Reshaping a nanobody against the capsule synthesis protein PGA_cap

The target was PGA_cap from Pseudomonadota, possibly a single domain of it: MSSSGVPLDWAAGDGSPGVNVLADLSSAAVSAIAADVGRGREPGELALVSLHWGGNWGYAIPDAHRAFAHRLIDEAGVDLVWGHSSHHPLGIEVYRGRLILYGCGDLINDYEGITGHEAFRDDLALLYFPTLRPADGRLERLVMVPLQRRHFRLERAPRDEAEWLCRMLNREGRPLGTRVRQDGPDRLVLEWQAEH

The starting binder was this nanobody, numbered sequentially along its chain: QVQLVESGGGSVQAGGSLRLSCAASGSISSINVMAWFRQAPGKGREGVAVIAQVAIYADAVKGRFTISQDNAKNTLYLQMNSLKPEDTAMYYCAAAGGIIILMFNRLERNVDYWGQGTQVTVSS

The site had two neighboring parts. The binder's CDR2 lay against target W82 and the strand around Y128, while CDR3 followed the target strand around L48, beside helix residues D36 and V37 and a charged loop. All structures and binding changes here were computed, and none was confirmed by measurement.

Step 1 was A52G+Y57F+L102I. Binder A52 and L102 had touched target W82, Y57 had rested on target F129, and L102 had a backbone hydrogen bond to target L48. The predicted result was a large enhancement of binding, making this the current lead. G52 gave up the W82 contact, F57 stayed on F129, and I102 kept the backbone bond. Removing a methyl at 52 may have relieved crowding, though no substitution was tested alone.

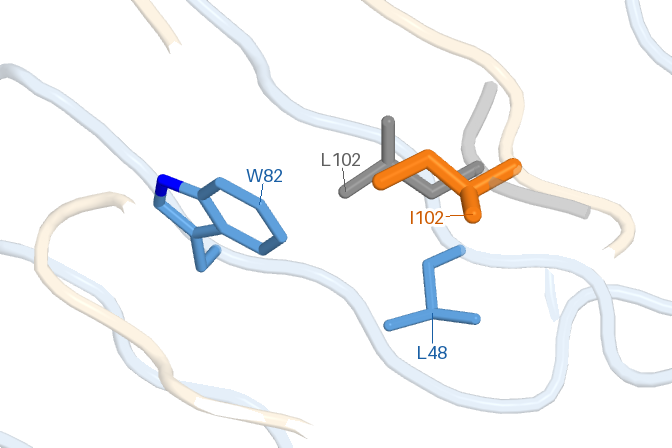
L102I near target L48 and W82, with the old side chain gray, the new one orange and target residues blue. Dashes in these pictures mark polar contacts in a single prediction; some don't hold up in repeat predictions, and the text doesn't count them.

Step 2 was I100T+I101V+R106K, all in CDR3. I100 had grazed target L48 to S50, I101 had touched target D36, and R106 had a salt bridge to target E45. The variant was predicted to be a stronger binder and became the current lead. In a shifted pose, T100 made a backbone bond with target S50, V101 contacted target D36 and V37, and K106 formed a salt bridge with D36, despite the like charge of target R39 nearby. Shorter side chains may have seated the loop better.

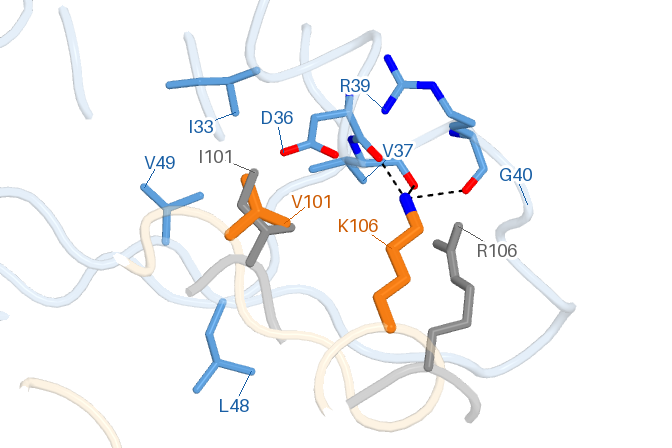
R106K and I101V near target D36, V37 and R39.

Step 3 was N32Q+Q53A+G97L. N32 had brushed target S50, Q53 had hydrogen-bonded to the backbone of target C104, G105 and L126, and G97 had no steady contact. Predicted affinity rose above the current lead's, and all three were carried forward. The longer Q32 hydrogen-bonded to S50, and neighboring binder V33 met target W82. A53 lost those side-chain bonds but kept its backbone pairing with target Y128, while L97 made no lasting contact. Glutamine's bonds at 53 were apparently dispensable in this combination.

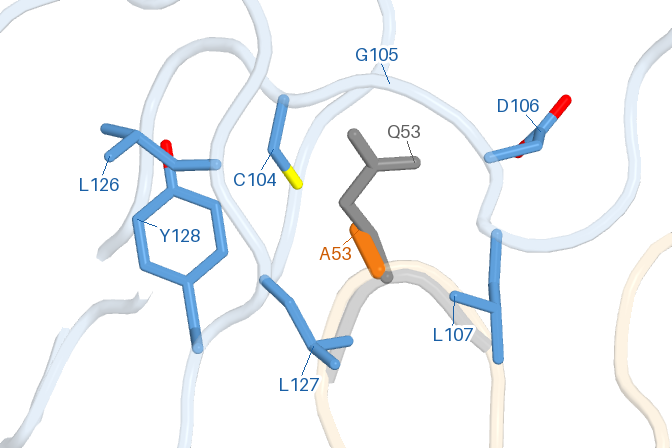
Q53A near target C104, G105, L126 and Y128.

Step 4 was I51R+T100A+F104L. I51 had no steady contact, while T100 and F104 had hydrogen-bonded through their backbones to target S50 and E45, respectively. On this prediction, binding would be much weaker. R51 reached target L127 and A100 kept its bond, but L104 lost contact and the pose moved, pulling binder I56 off target P130. A charged arginine beside a leucine may have been a poor match.

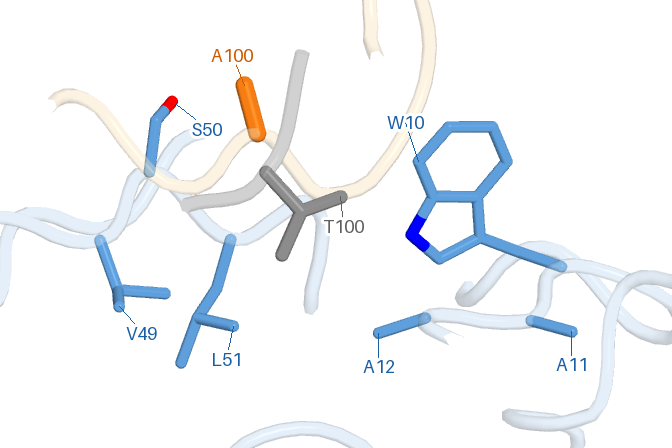
T100A near target V49, S50 and L51.

Step 5 was G52A+I102L+M103L. G52 had skimmed target W82, I102 now touched target L48 and W82, and M103 had spanned target V37, R41, E45 and A47. The modelled variant looked like a far worse binder. A52 pressed on W82 and the pose shifted; L102 and binder V33 lost W82, and L103 kept only R41 and A47. Because this undid two substitutions from step 1, it supported G52 and I102, although M103L clouded the comparison.

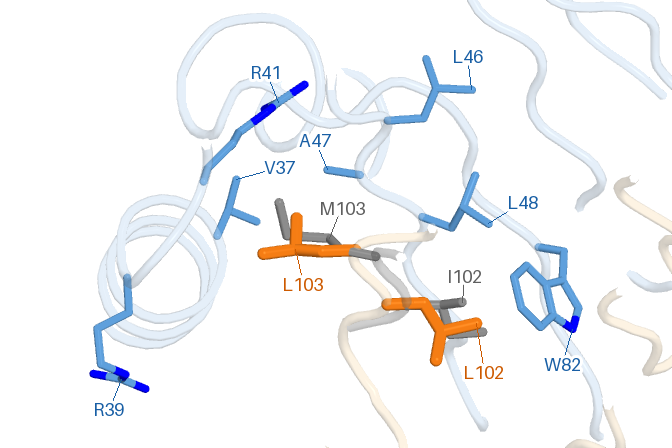
M103L and I102L near target V37, R41, L48 and W82.

Step 6 was G52I+M103I+N105G. G52 had sat lightly by target W82, M103 had lain between target V37 and E45, and N105 had hydrogen-bonded to target G40 and E45. The computed verdict was greatly weakened binding. I103 preserved methionine's contacts, but G105 lost the hydrogen bonds. I52 leaned on W82 while binder V33 came away, suggesting both crowding at 52 and a loosened CDR3.

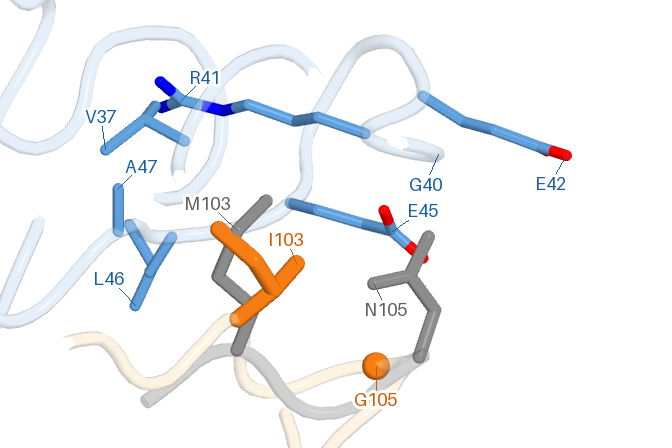
M103I and N105G near target V37, G40 and E45.

Step 7 was I28L+D59S+N105F. I28 had touched target I108, D59 had grazed target P134, and N105 had gripped target G40 and E45. A large impairment of binding was predicted. L28 and S59 made no steady contact, F105 kept only the backbone bond to E45, and binder V101 left the target helix as the pose changed. Phenylalanine cannot hydrogen-bond through its side chain, which probably suited this polar loop poorly.

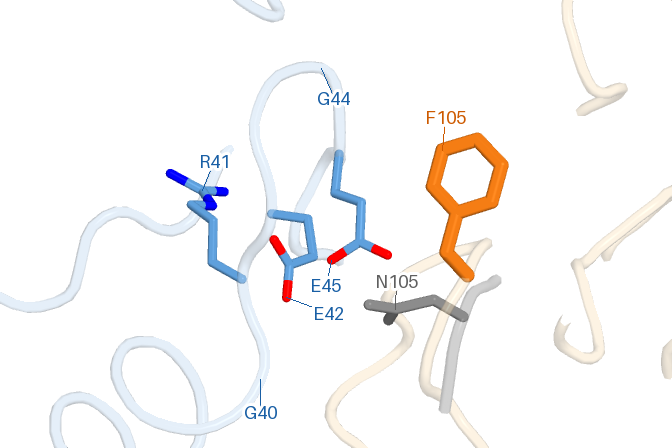
N105F near target G40, R41 and E45.

Step 8 was Q32Y+G52M+N105Q. Q32 had bonded to target S50, G52 had skirted target W82, and N105 had bonded to target G40 and E45. The variant was expected to be a much weaker binder than the current lead. Y32 kept S50 and added target H84, while Q105 bonded to the backbone of target L46 instead. M52 contacted W82, and binder V33 again lost it. The new contacts seemingly could not compensate for filling the space at 52 or redirecting 105.

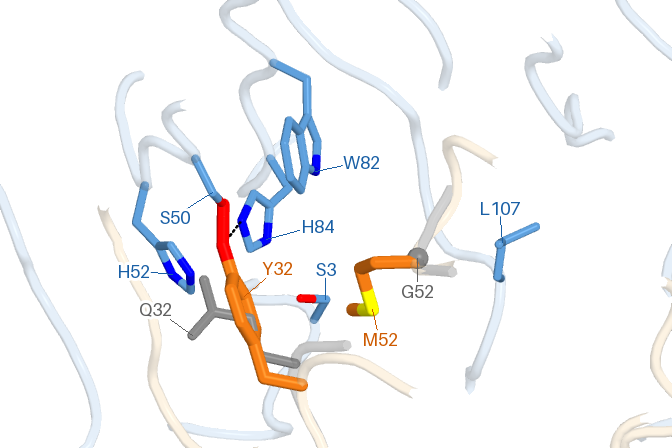
Q32Y and G52M near target S50, W82 and H84.

Step 9 was M34W+I56M+V101Y. M34 had rested on target I108, I56 on target L48 and P130, and V101 on target D36 and V37. Predicted affinity sank far below the current lead's. W34 hardly reached I108, M56 added target L132, and Y101 turned to target I33 and V49. The pose moved and binder Q32 lost its bond to target S50, perhaps because the rings were too bulky.

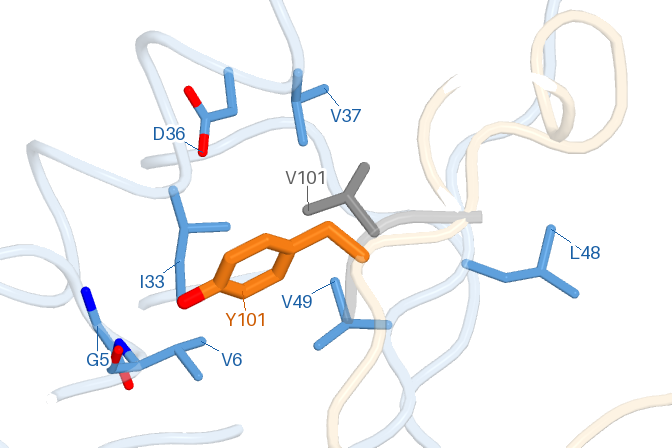
V101Y near target I33, D36, V37 and V49.

Step 10 was G52W+V54S+V101W. G52 had brushed target W82, V54 had touched W82 and target P130, and V101 had sat against the target helix. The prediction pointed to much weaker binding. No reliable binding arrangement emerged, so the new contacts were unknown. Tryptophans may have overfilled both small sites, while serine removed a hydrophobic contact.

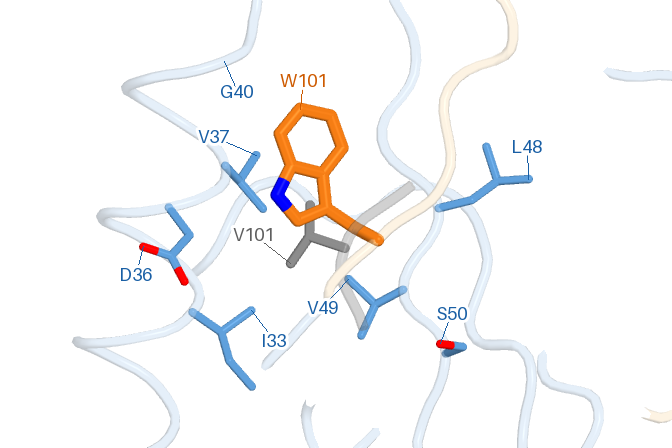
V101W near target I33, D36 and V37.

Step 11 was I28V+I51Y+V101A. I28 had contacted target I108, I51 had no regular partner, and V101 had touched target D36 and V37. In the model, this looked like a far poorer binder. V28 kept I108 and Y51 reached target L107 and L127, but A101 only grazed its surroundings, and binder I102 lost target W82. Alanine may have been too small at 101, or tyrosine may have displaced the binder.

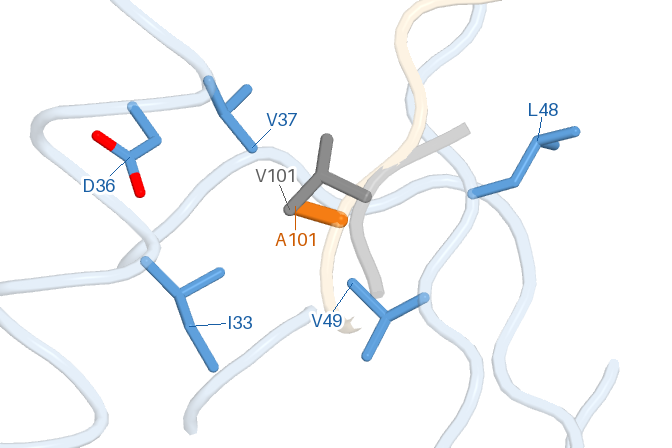
V101A near target D36, V37 and V49.

Step 12 was F57L+I102H+F104P. F57 had lain on target F129, I102 had met target L48 and W82, and F104 had a backbone bond to target E45. Binding was computed to be greatly weakened. The pose shifted, L57 and P104 had no stable contacts, and H102 lost the backbone pairing with L48. Proline lacks an amide hydrogen and constrains the chain, so it may have disrupted the strand, with histidine a poor fit among nonpolar neighbors.

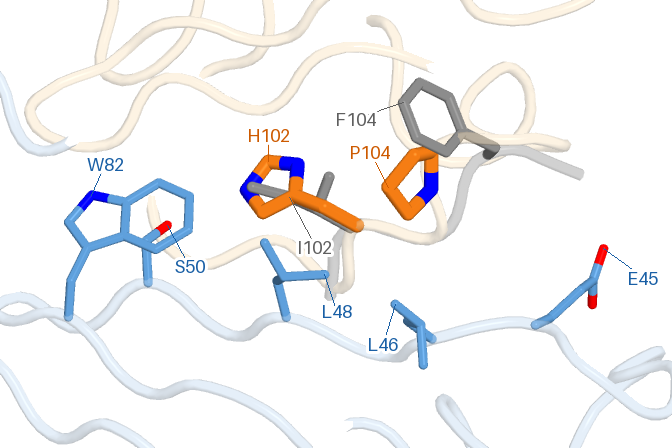
I102H and F104P near target E45, L48 and W82.

Step 13 was I31V+F57S+I102K. I31 had skimmed target I108, F57 had touched target F129, and I102 had nestled by target L48 and W82. What followed was a severe predicted impairment. The model could not place the binder with confidence. Losing an aromatic contact and putting a charge into a hydrophobic patch were both plausible causes.

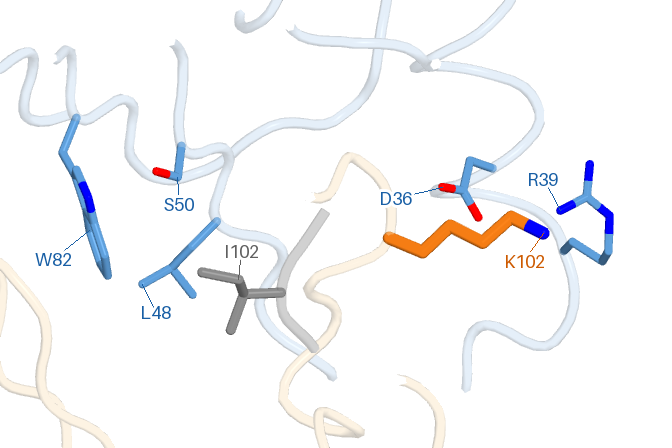
I102K near target L48 and W82, with the variant laid onto the earlier design's pose.

Step 14 was T100I+M103I+F104W. T100 had paired with target S50, M103 had touched target V37, R41, E45 and A47, and F104 had bonded to target E45. The variant was predicted to bind far more weakly. I100 and I103 kept those contacts, W104 paired with target L46, and binder K106 gained salt bridges to target E42 and E45. Binder V33, I67 and N105 lost contacts elsewhere, but the local changes did not explain so large a drop.

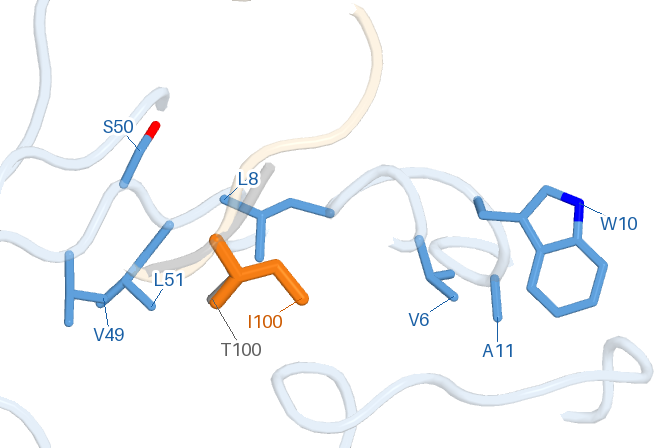
T100I near target W10, V49 and S50.

Step 15 was Q32N+M34E+K106E. Q32 had bonded to target S50, M34 had touched target I108, and K106 had a salt bridge to target D36. Expected affinity fell far below the current lead's. No trustworthy pose was found. E106 probably repelled D36, while E34 would have put a charge beside a nonpolar side chain.

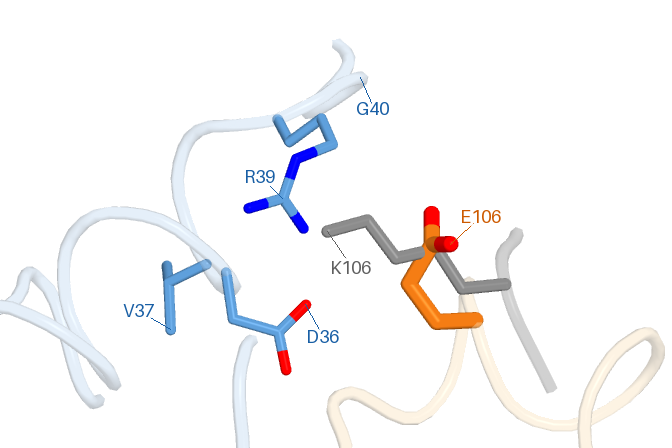
K106E near target D36 and R39, with the variant laid onto the earlier design's pose.

The best design was the one from step 3, carrying N32Q+A52G+Q53A+Y57F+G97L+I100T+I101V+L102I+R106K. It had a confidently modelled interface and was predicted to bind far better than the start.

Its sequence was: QVQLVESGGGSVQAGGSLRLSCAASGSISSIQVMAWFRQAPGKGREGVAVIGAVAIFADAVKGRFTISQDNAKNTLYLQMNSLKPEDTAMYYCAAALGITVIMFNKLERNVDYWGQGTQVTVSS

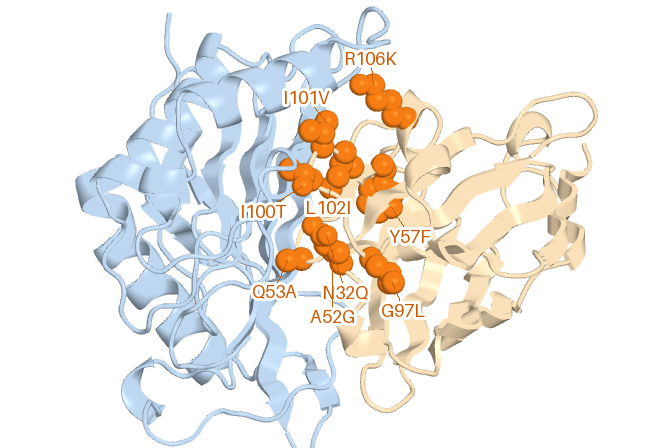
The final complex, with the target pale blue, the binder pale orange and side chains that differ from the start as orange spheres.

The predictions favored a binder that paired backbones with two target strands: binder A53 and A55 with target Y128, and binder T100 and I102 with target S50 and L48. They favored small residues at binder 52 and 53, and hydrophobic V54, I56, F57 and I102 against target L48, W82, F129 and P130. Binder I28 and M34 covered target I108, and framework I67 touched target F129, a contact missing from every losing variant that could be placed.

In CDR3, the favored side chains were a compact valine at 101, a flexible methionine at 103, asparagine at 105 for the polar target loop, and lysine at 106 for target D36. In CDR1, glutamine at 32 reached target S50. Since substitutions always came in groups, each preference remains an inference. The predictions argued against anything larger than glycine at 52, rings or alanine at 101, polar or charged residues at 102, proline at 104, and negative charge at 34 or 106.